Mutating a minibinder against a Halobacillus copper-binding protein

The starting design is a helical minibinder of 83 residues with no reliably predicted position on its target, a four-helix bundle copper-binding protein from Halobacillus. All structures and outcomes here are computed, not measured, with each effect judged by comparing predicted interfaces.

Target sequence: MSVCDPKILVERTNLLKECADAYAYAVEVVSKNSVMAEDISRSCAEVCYQSAEECLSLDHDALAEELYNMCYQYAVLCEKIIGNNKPAYEKAQLKESS

Starting binder sequence: MTVEEIRERLEKRLDDPNVSPATVRFIKSVIEPAEKPDPEGAVEIQKGLIAAHKLMMDTNDEPDRDLLWDLFDVIVKFLQEQA

In silico complex, binder last:
């Protein structure tokens, strides 16, 4: 591939945006103390894992591997929210109040 | 979204005194290639997206992170228009 197929470039960008949006939504839901926060964050993590795998399946180059890593990082971040779900948002509230 | 719209949207945010000068310089370096409407520019912008994400993950200052997040979103929209 001389440069980058525009279709592949857009698809990779969309996959990364889906991960970023999923993570941002998970963070928002946790910050609002939603009863759905854990389930939503778990689903967001799964979206990010699937996106990471698709980044490698589209076209194999260094950029695809970098995007895979970024999507994977978003998945890990979503899982961190799950692990710190209730304590994290409560601590954030206390720190802001303190 | 056009390059000019990207610049105008970010320009006011780039003057925020709460954002470090290093972050401002980084953001400008990422959007500069987007002013060139060619495939090499699009590849450079995608590399900038990766670099922005890495910097965002390493930055603890809220104003800097917020601006990097906005840059990320704007670049994604720009790249979608390249298709």
């Amino acid at each position: 591939m001389s440069v980058c197929d525009p279709k592949i470039l857009v698809e990779r960008t969309n996959l990364l945006k889906e991960c970023a949006d999923a993570y941002a939504y998970a963070v928002e839901v946790v910050s609002k103390n939603s009863v759905m926060a854990e389930d939503i964050s778990r689903s967001c993590a799964e979206v990010c894992y699937q996106s990471a795998e698709e980044c490698l399946s589209l076209d194999h180059d260094a950029l695809a591997e970098e995007l895979y890593n970024m999507c994977y990082q978003y998945a890990v971040l979503c899982e961190k929210i799950i692990g710190n779900n209730k304590p994290a948002y409560e601590k954030a509230q206390l720190k802001e109040s303190s | 979204m056009t390059v000019e719209e990207i610049r105008e949207r970010l320009e006011k945010r780039l003057d925020d005194p709460n954002v470090s000068p290093a972050t401002v310089r980084f953001i400008k370096s990422v959007i500069e290639p987007a002013e060139k409407p060619d495939p090499e520019g699009a590849v450079e912008i995608q590399k900038g997206l990766i670099a922005a994400h890495k910097l965002m993950m390493d930055t603890n200052d809220e104003p800097d992170r917020d601006l990097l997040w906005d840059l990320f979103d704007v670049i994604v929209k720009f790249l979608q228009e390249q298709a």

Every mutation is in the binder, and each mutant is made from and compared with the best design so far, called the baseline.

The first mutant, V76Q in helix 4, is predicted to improve binding. The binder now takes up a defined position, with its Gln76 hydrogen-bonding to target Asn14 and resting against target Lys17. This polar patch may be a poor setting for the branched, hydrophobic valine. V76Q becomes the baseline.

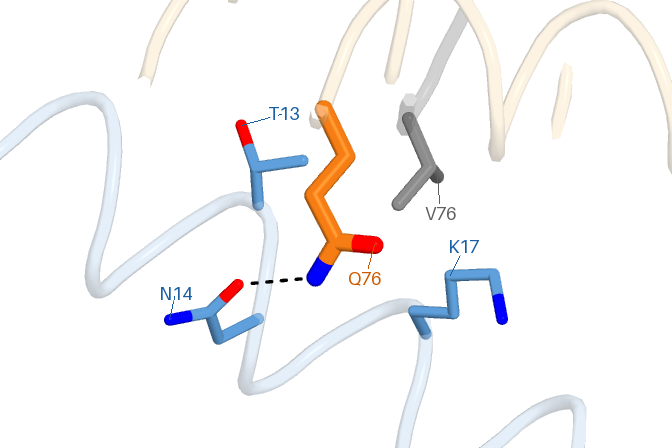
V76Q beside target Thr13, Asn14 and Lys17, with the old side chain gray, the new one orange and target residues blue. Here and below, any dashes link polar atoms that lie close in one sampled model; the discussion ignores those that don't recur across predictions.

F72P comes out behind in the prediction. Binder Phe72 lies against target Lys17, and with proline there the placement becomes uncertain. Proline removes the aromatic ring and probably also distorts helix 4, since it cannot donate a backbone hydrogen bond.

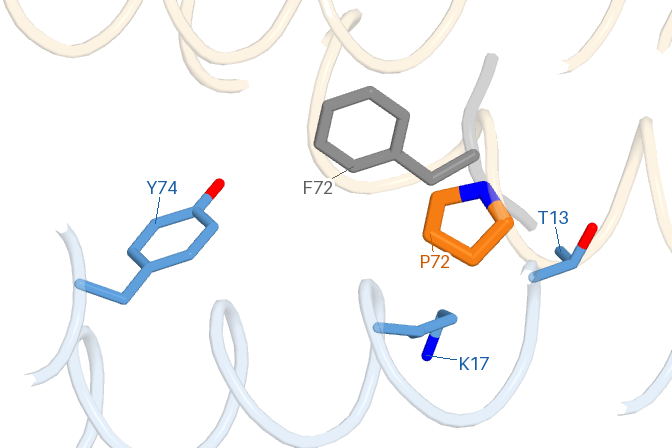
F72P, overlaid on the earlier design's pose, near target Thr13, Lys17 and Tyr74.

With H53K/M56E in helix 3, predicted binding is greatly reduced. Binder His53 touches target Leu16 and Tyr74 and hydrogen-bonds to the tyrosine, which binder Met56 only grazes. The mutant has no dependable binding mode. Two charges may suit this largely nonpolar patch badly, though their effects cannot be separated.

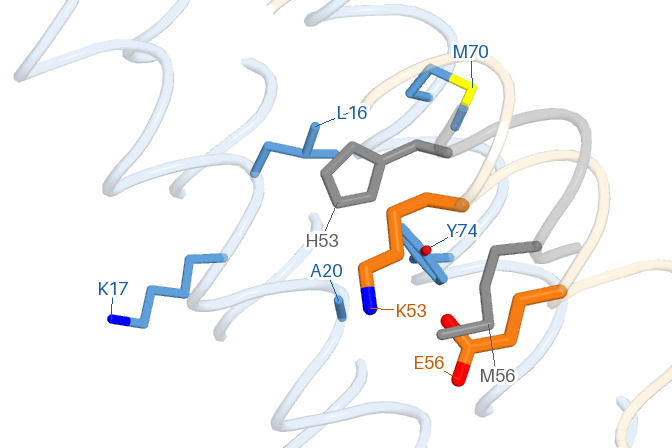
H53K/M56E among target Leu16, Ala20, Met70 and Tyr74.

K54A/Q76R is expected to hurt severely. In the baseline, binder Lys54 leans on target Met70 and binder Gln76 bonds to target Asn14, whereas the mutant cannot be placed reliably. Shortening the first side chain, putting a positive charge near target Lys17, or both could be responsible.

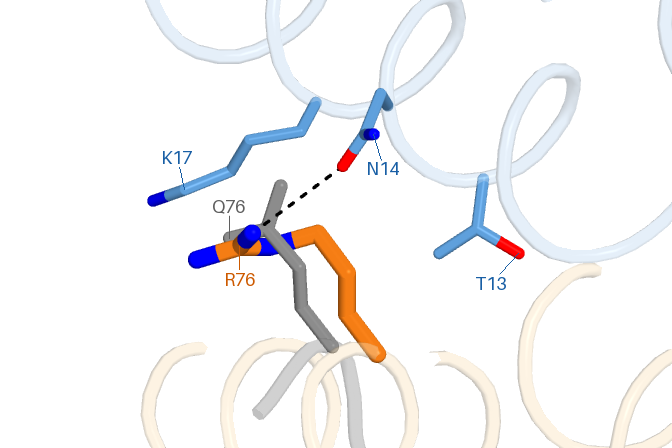
The Q76R mutation beside target Thr13, Asn14 and Lys17.

H53F is predicted to impair binding, and the complex loses its definition. Phenylalanine still offers a ring to target Leu16 and Tyr74 but cannot make histidine's hydrogen bond to the latter, which suggests that an aromatic ring alone is not enough.

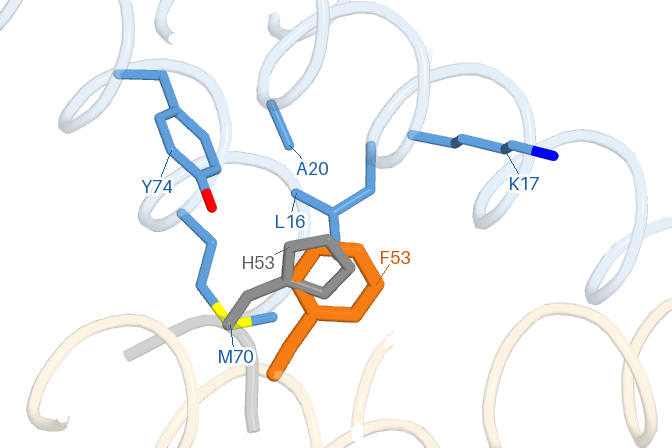
H53F near target Leu16, Lys17 and Tyr74.

M57R in helix 3 brings a large predicted loss. Binder Met57 nestles among target Met70, Gln73, Tyr74 and Leu77, while the arginine mutant finds no clear position. This mostly hydrophobic site probably cannot compensate for stripping water from a charged group.

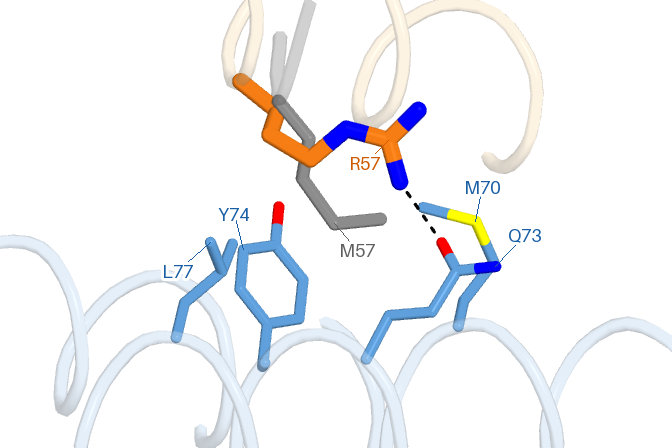
M57R among target Met70, Gln73, Tyr74 and Leu77.

Q76G leaves predicted binding essentially unchanged. Glycine gives up the contacts with target Asn14 and Lys17 and merely brushes target Thr13. The earlier gain may therefore owe more to removing valine than to glutamine's hydrogen bond. The baseline keeps Gln76.

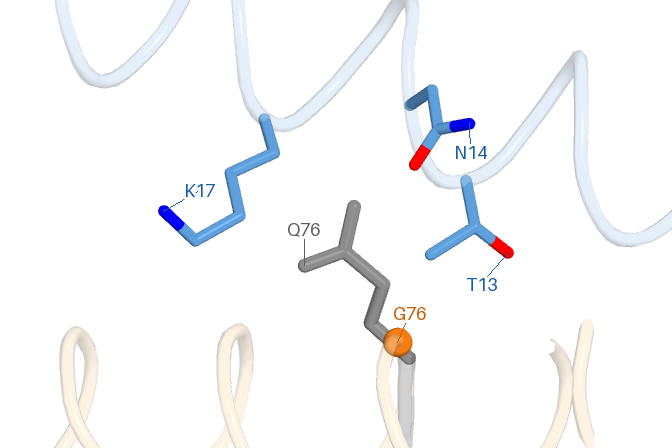
Q76G beside target Thr13, Asn14 and Lys17.

A83I, at the binder's C-terminal tip, comes out about level in the prediction. Alanine touches target Val10, and isoleucine also reaches target Pro6 and Lys7. Extra contact at a possibly mobile chain end seems to be worth little, and the mutation is not kept.

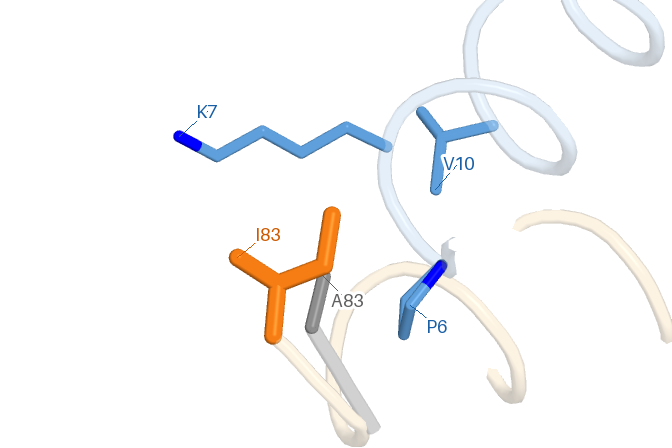
A83I near target Pro6, Lys7 and Val10, with the earlier binder overlaid on the mutant's pose.

Predicted binding is reduced by H53S/Q76S, and the placement turns doubtful. Serine is probably too short to reproduce the bonds of binder His53 and Gln76 to target Tyr74 and Asn14. Since position 76 tolerates glycine, the loss of histidine is the likelier cause, though this pair does not isolate it.

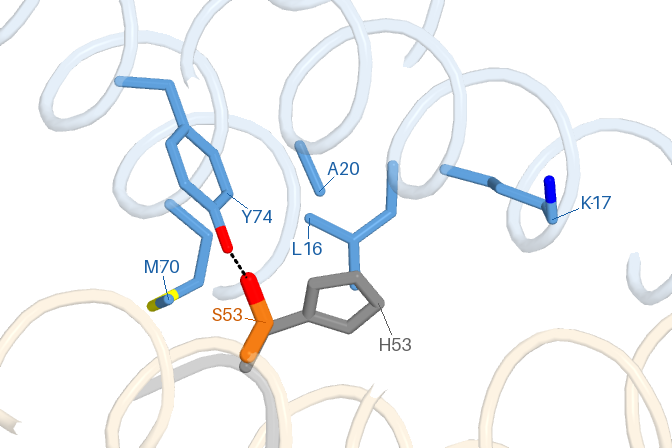
The H53S mutation near target Leu16, Met70 and Tyr74.

D73E in helix 4 comes out ahead in the prediction. Aspartate and the longer glutamate both only skim target Lys17, while elsewhere binder Ile45 gains a contact with target Leu9. The local contacts do not explain the gain. D73E joins V76Q in the baseline.

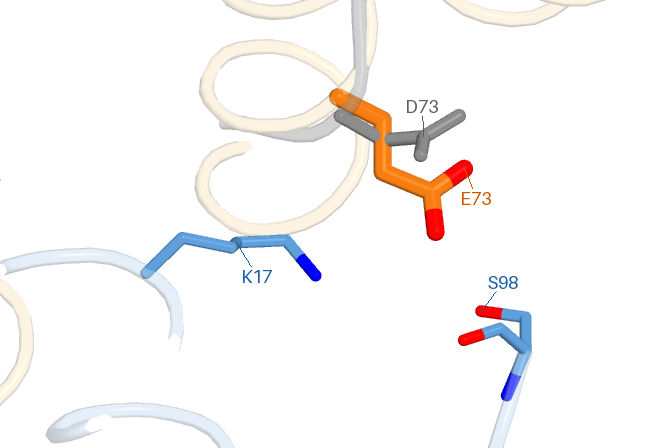
D73E with target Lys17 and Ser98, the earlier binder overlaid on the mutant's pose.

V43E/I75V is predicted to impair binding sharply. Binder Val43 in helix 3 sits against target Leu63, and binder Ile75 in helix 4 hardly reaches target Thr13. No convincing complex remains. A carboxylate beside leucine is a plausible cause, but the smaller residue at 75 could also loosen the binder's own packing.

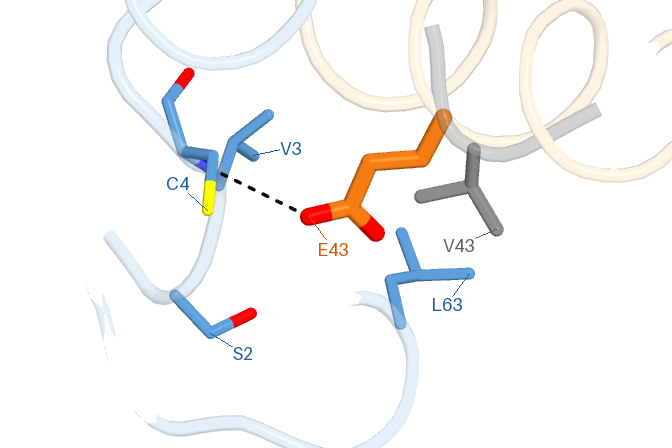
The V43E mutation near target Ser2, Val3, Cys4 and Leu63.

M56W is expected to help. Where methionine scarcely meets target Tyr74, the broad indole ring lies against both Tyr23 and Tyr74 of the target, apparently filling an aromatic site. Elsewhere, binder Gln46 trades a hydrogen bond to target Arg12 for one to the backbone of target Leu9, and binder Ile45 loses touch with that leucine. M56W is carried forward.

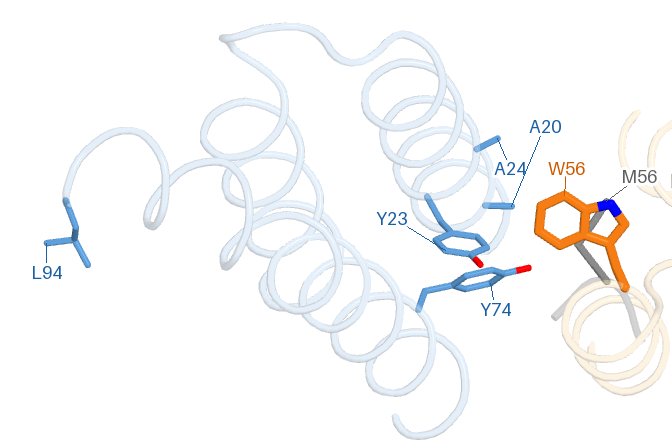
M56W among target Ala20, Tyr23, Ala24 and Tyr74.

K54R makes no appreciable difference to predicted binding. Both side chains rest on target Met70, presumably because each has a long aliphatic stem beneath its positive tip. The baseline retains lysine.

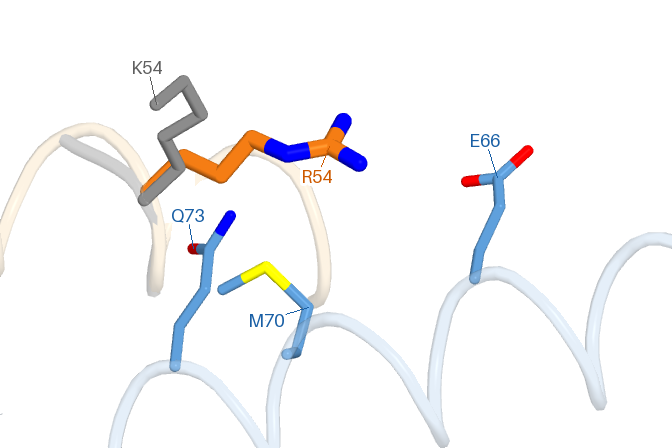
K54R beside target Glu66, Met70 and Gln73.

Q46A/K47R in helix 3 yields a predicted gain. Binder Ala46 still touches target Leu9 but gives up glutamine's hydrogen bonds to that residue's backbone and to target Thr13. Binder Arg47 keeps lysine's contact with target Leu63 and adds a salt bridge to target Glu66, while binder Gln76 now bonds to target Thr13. The salt bridge, an easier fit for alanine, or both may contribute, and the pair enters the baseline.

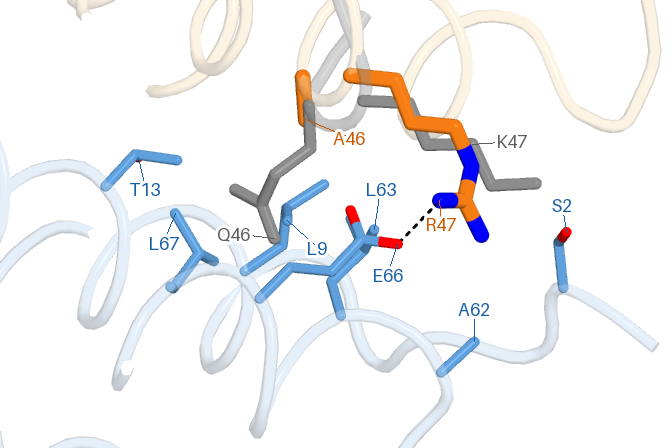
Q46A/K47R with target Leu9, Thr13, Leu63 and Glu66.

A42L/F72I falls far behind in the prediction. In the baseline, Ala42 of helix 3 just reaches target Leu9 and binder Phe72 lies along target Lys17, but the mutant has no settled position. Leucine may crowd its neighbours, or isoleucine may be a poor substitute for a flat ring.

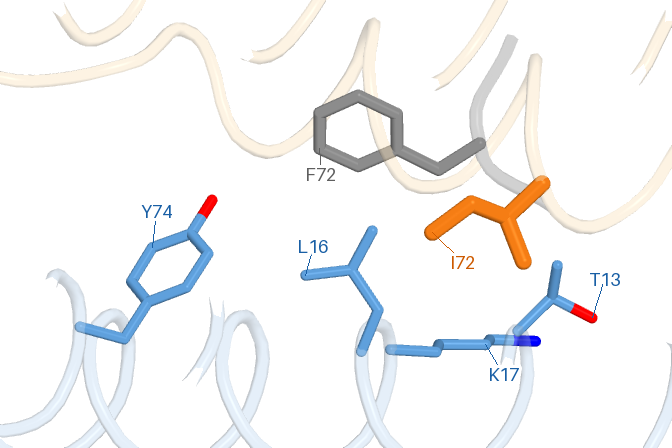
The F72I mutation near target Thr13, Leu16, Lys17 and Tyr74.

For A46R/K54Y, predicted binding is strongly reduced. Binder Ala46 and Lys54 meet target Leu9 and Met70 respectively, and with the bulkier replacements the arrangement becomes unreliable. Crowding at either site, or a charge against the leucine, could account for this.

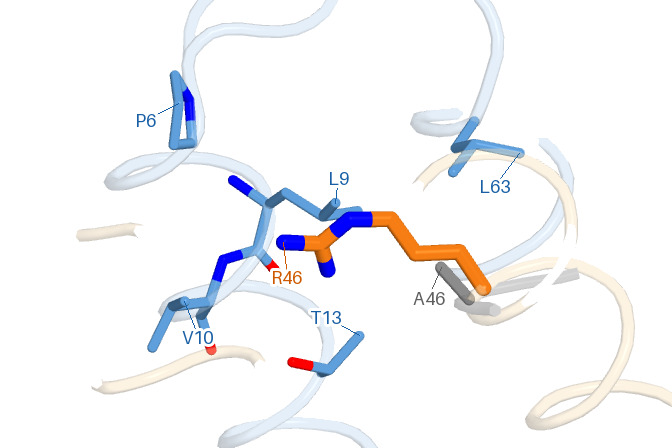
The A46R mutation, overlaid on the earlier design's pose, near target Leu9, Thr13 and Leu63.

With M57V, predicted binding is about the same. Valine holds on to target Tyr74 and Leu77 but loses target Gln73 and Met70, the latter now touched by binder His53. Set beside the arginine result, this suggests that hydrophobic character matters more here than length. Met57 stays in the baseline.

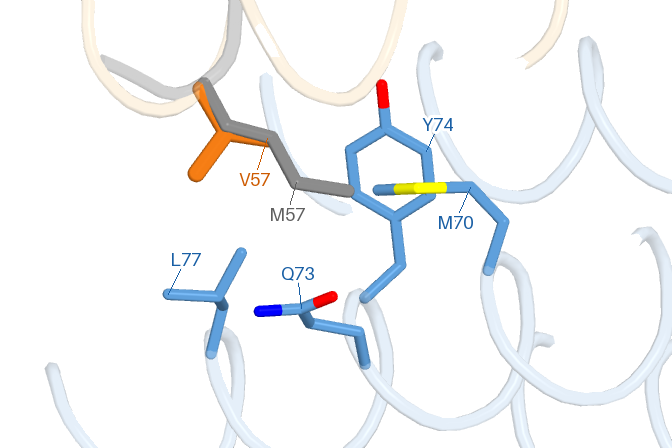
M57V among target Met70, Gln73, Tyr74 and Leu77.

L49F/I50M in helix 3 is expected neither to help nor to hurt. Binder Phe49 keeps leucine's contact with target Thr13 and adds target Leu16. Binder Met50 touches target Glu66 and Leu67, where isoleucine touches target Leu67 and Met70, and binder Gln76 loses its bond to target Thr13. These changes may offset one another, and neither mutation is kept.

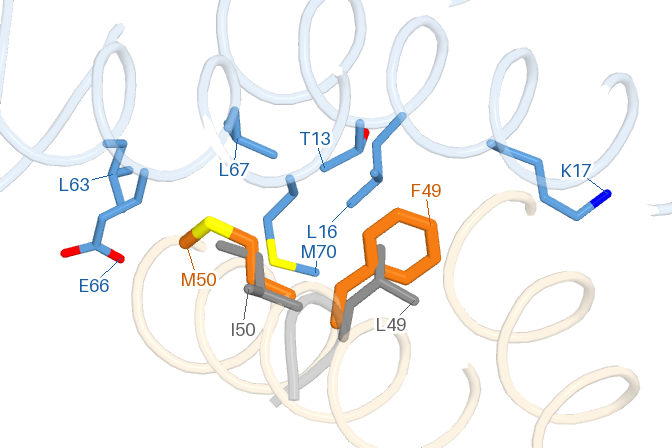
L49F/I50M with target Thr13, Leu16, Glu66, Leu67 and Met70.

The best design overall is V76Q/D73E/M56W/Q46A/K47R. Its predicted binding is greatly improved over the start, with a well-defined interface built on binder helices 3 and 4.

Final binder sequence: MTVEEIRERLEKRLDDPNVSPATVRFIKSVIEPAEKPDPEGAVEIARGLIAAHKLWMDTNDEPDRDLLWDLFEVIQKFLQEQA

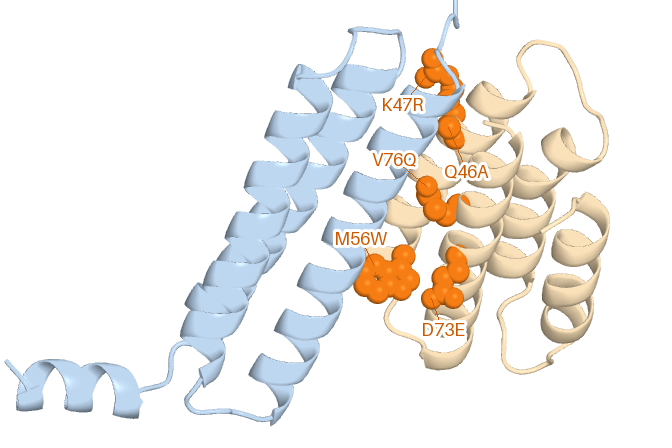
The final complex, with the target pale blue, the binder pale orange and side chains that differ from the start as orange spheres.

Against this target, the predictions favor a helix 3 that covers the hydrophobic surface around target Leu16, Tyr23, Met70, Tyr74 and Leu77. On the binder, that means histidine at 53 for both packing and a hydrogen bond, a large aromatic at 56, a nonpolar methionine or valine at 57, and lysine or arginine at 54. Earlier in the helix, the favored designs keep hydrophobic residues at 43, 49 and 50, and pair a small residue at 46 with an arginine at 47 that reaches target Glu66. In helix 4, binder Trp69 and Phe72 lie against target Lys17, and glutamine or glycine is preferred to valine at 76.

The predictions disfavor proline at binder position 72, arginine at 57 and replacement of the histidine at 53. Charges at 43 or 56 and leucine at 42 or arginine at 46 or 76 also warrant caution, although that evidence comes only from paired mutations. Added contact alone, as at position 83, need not improve predicted binding.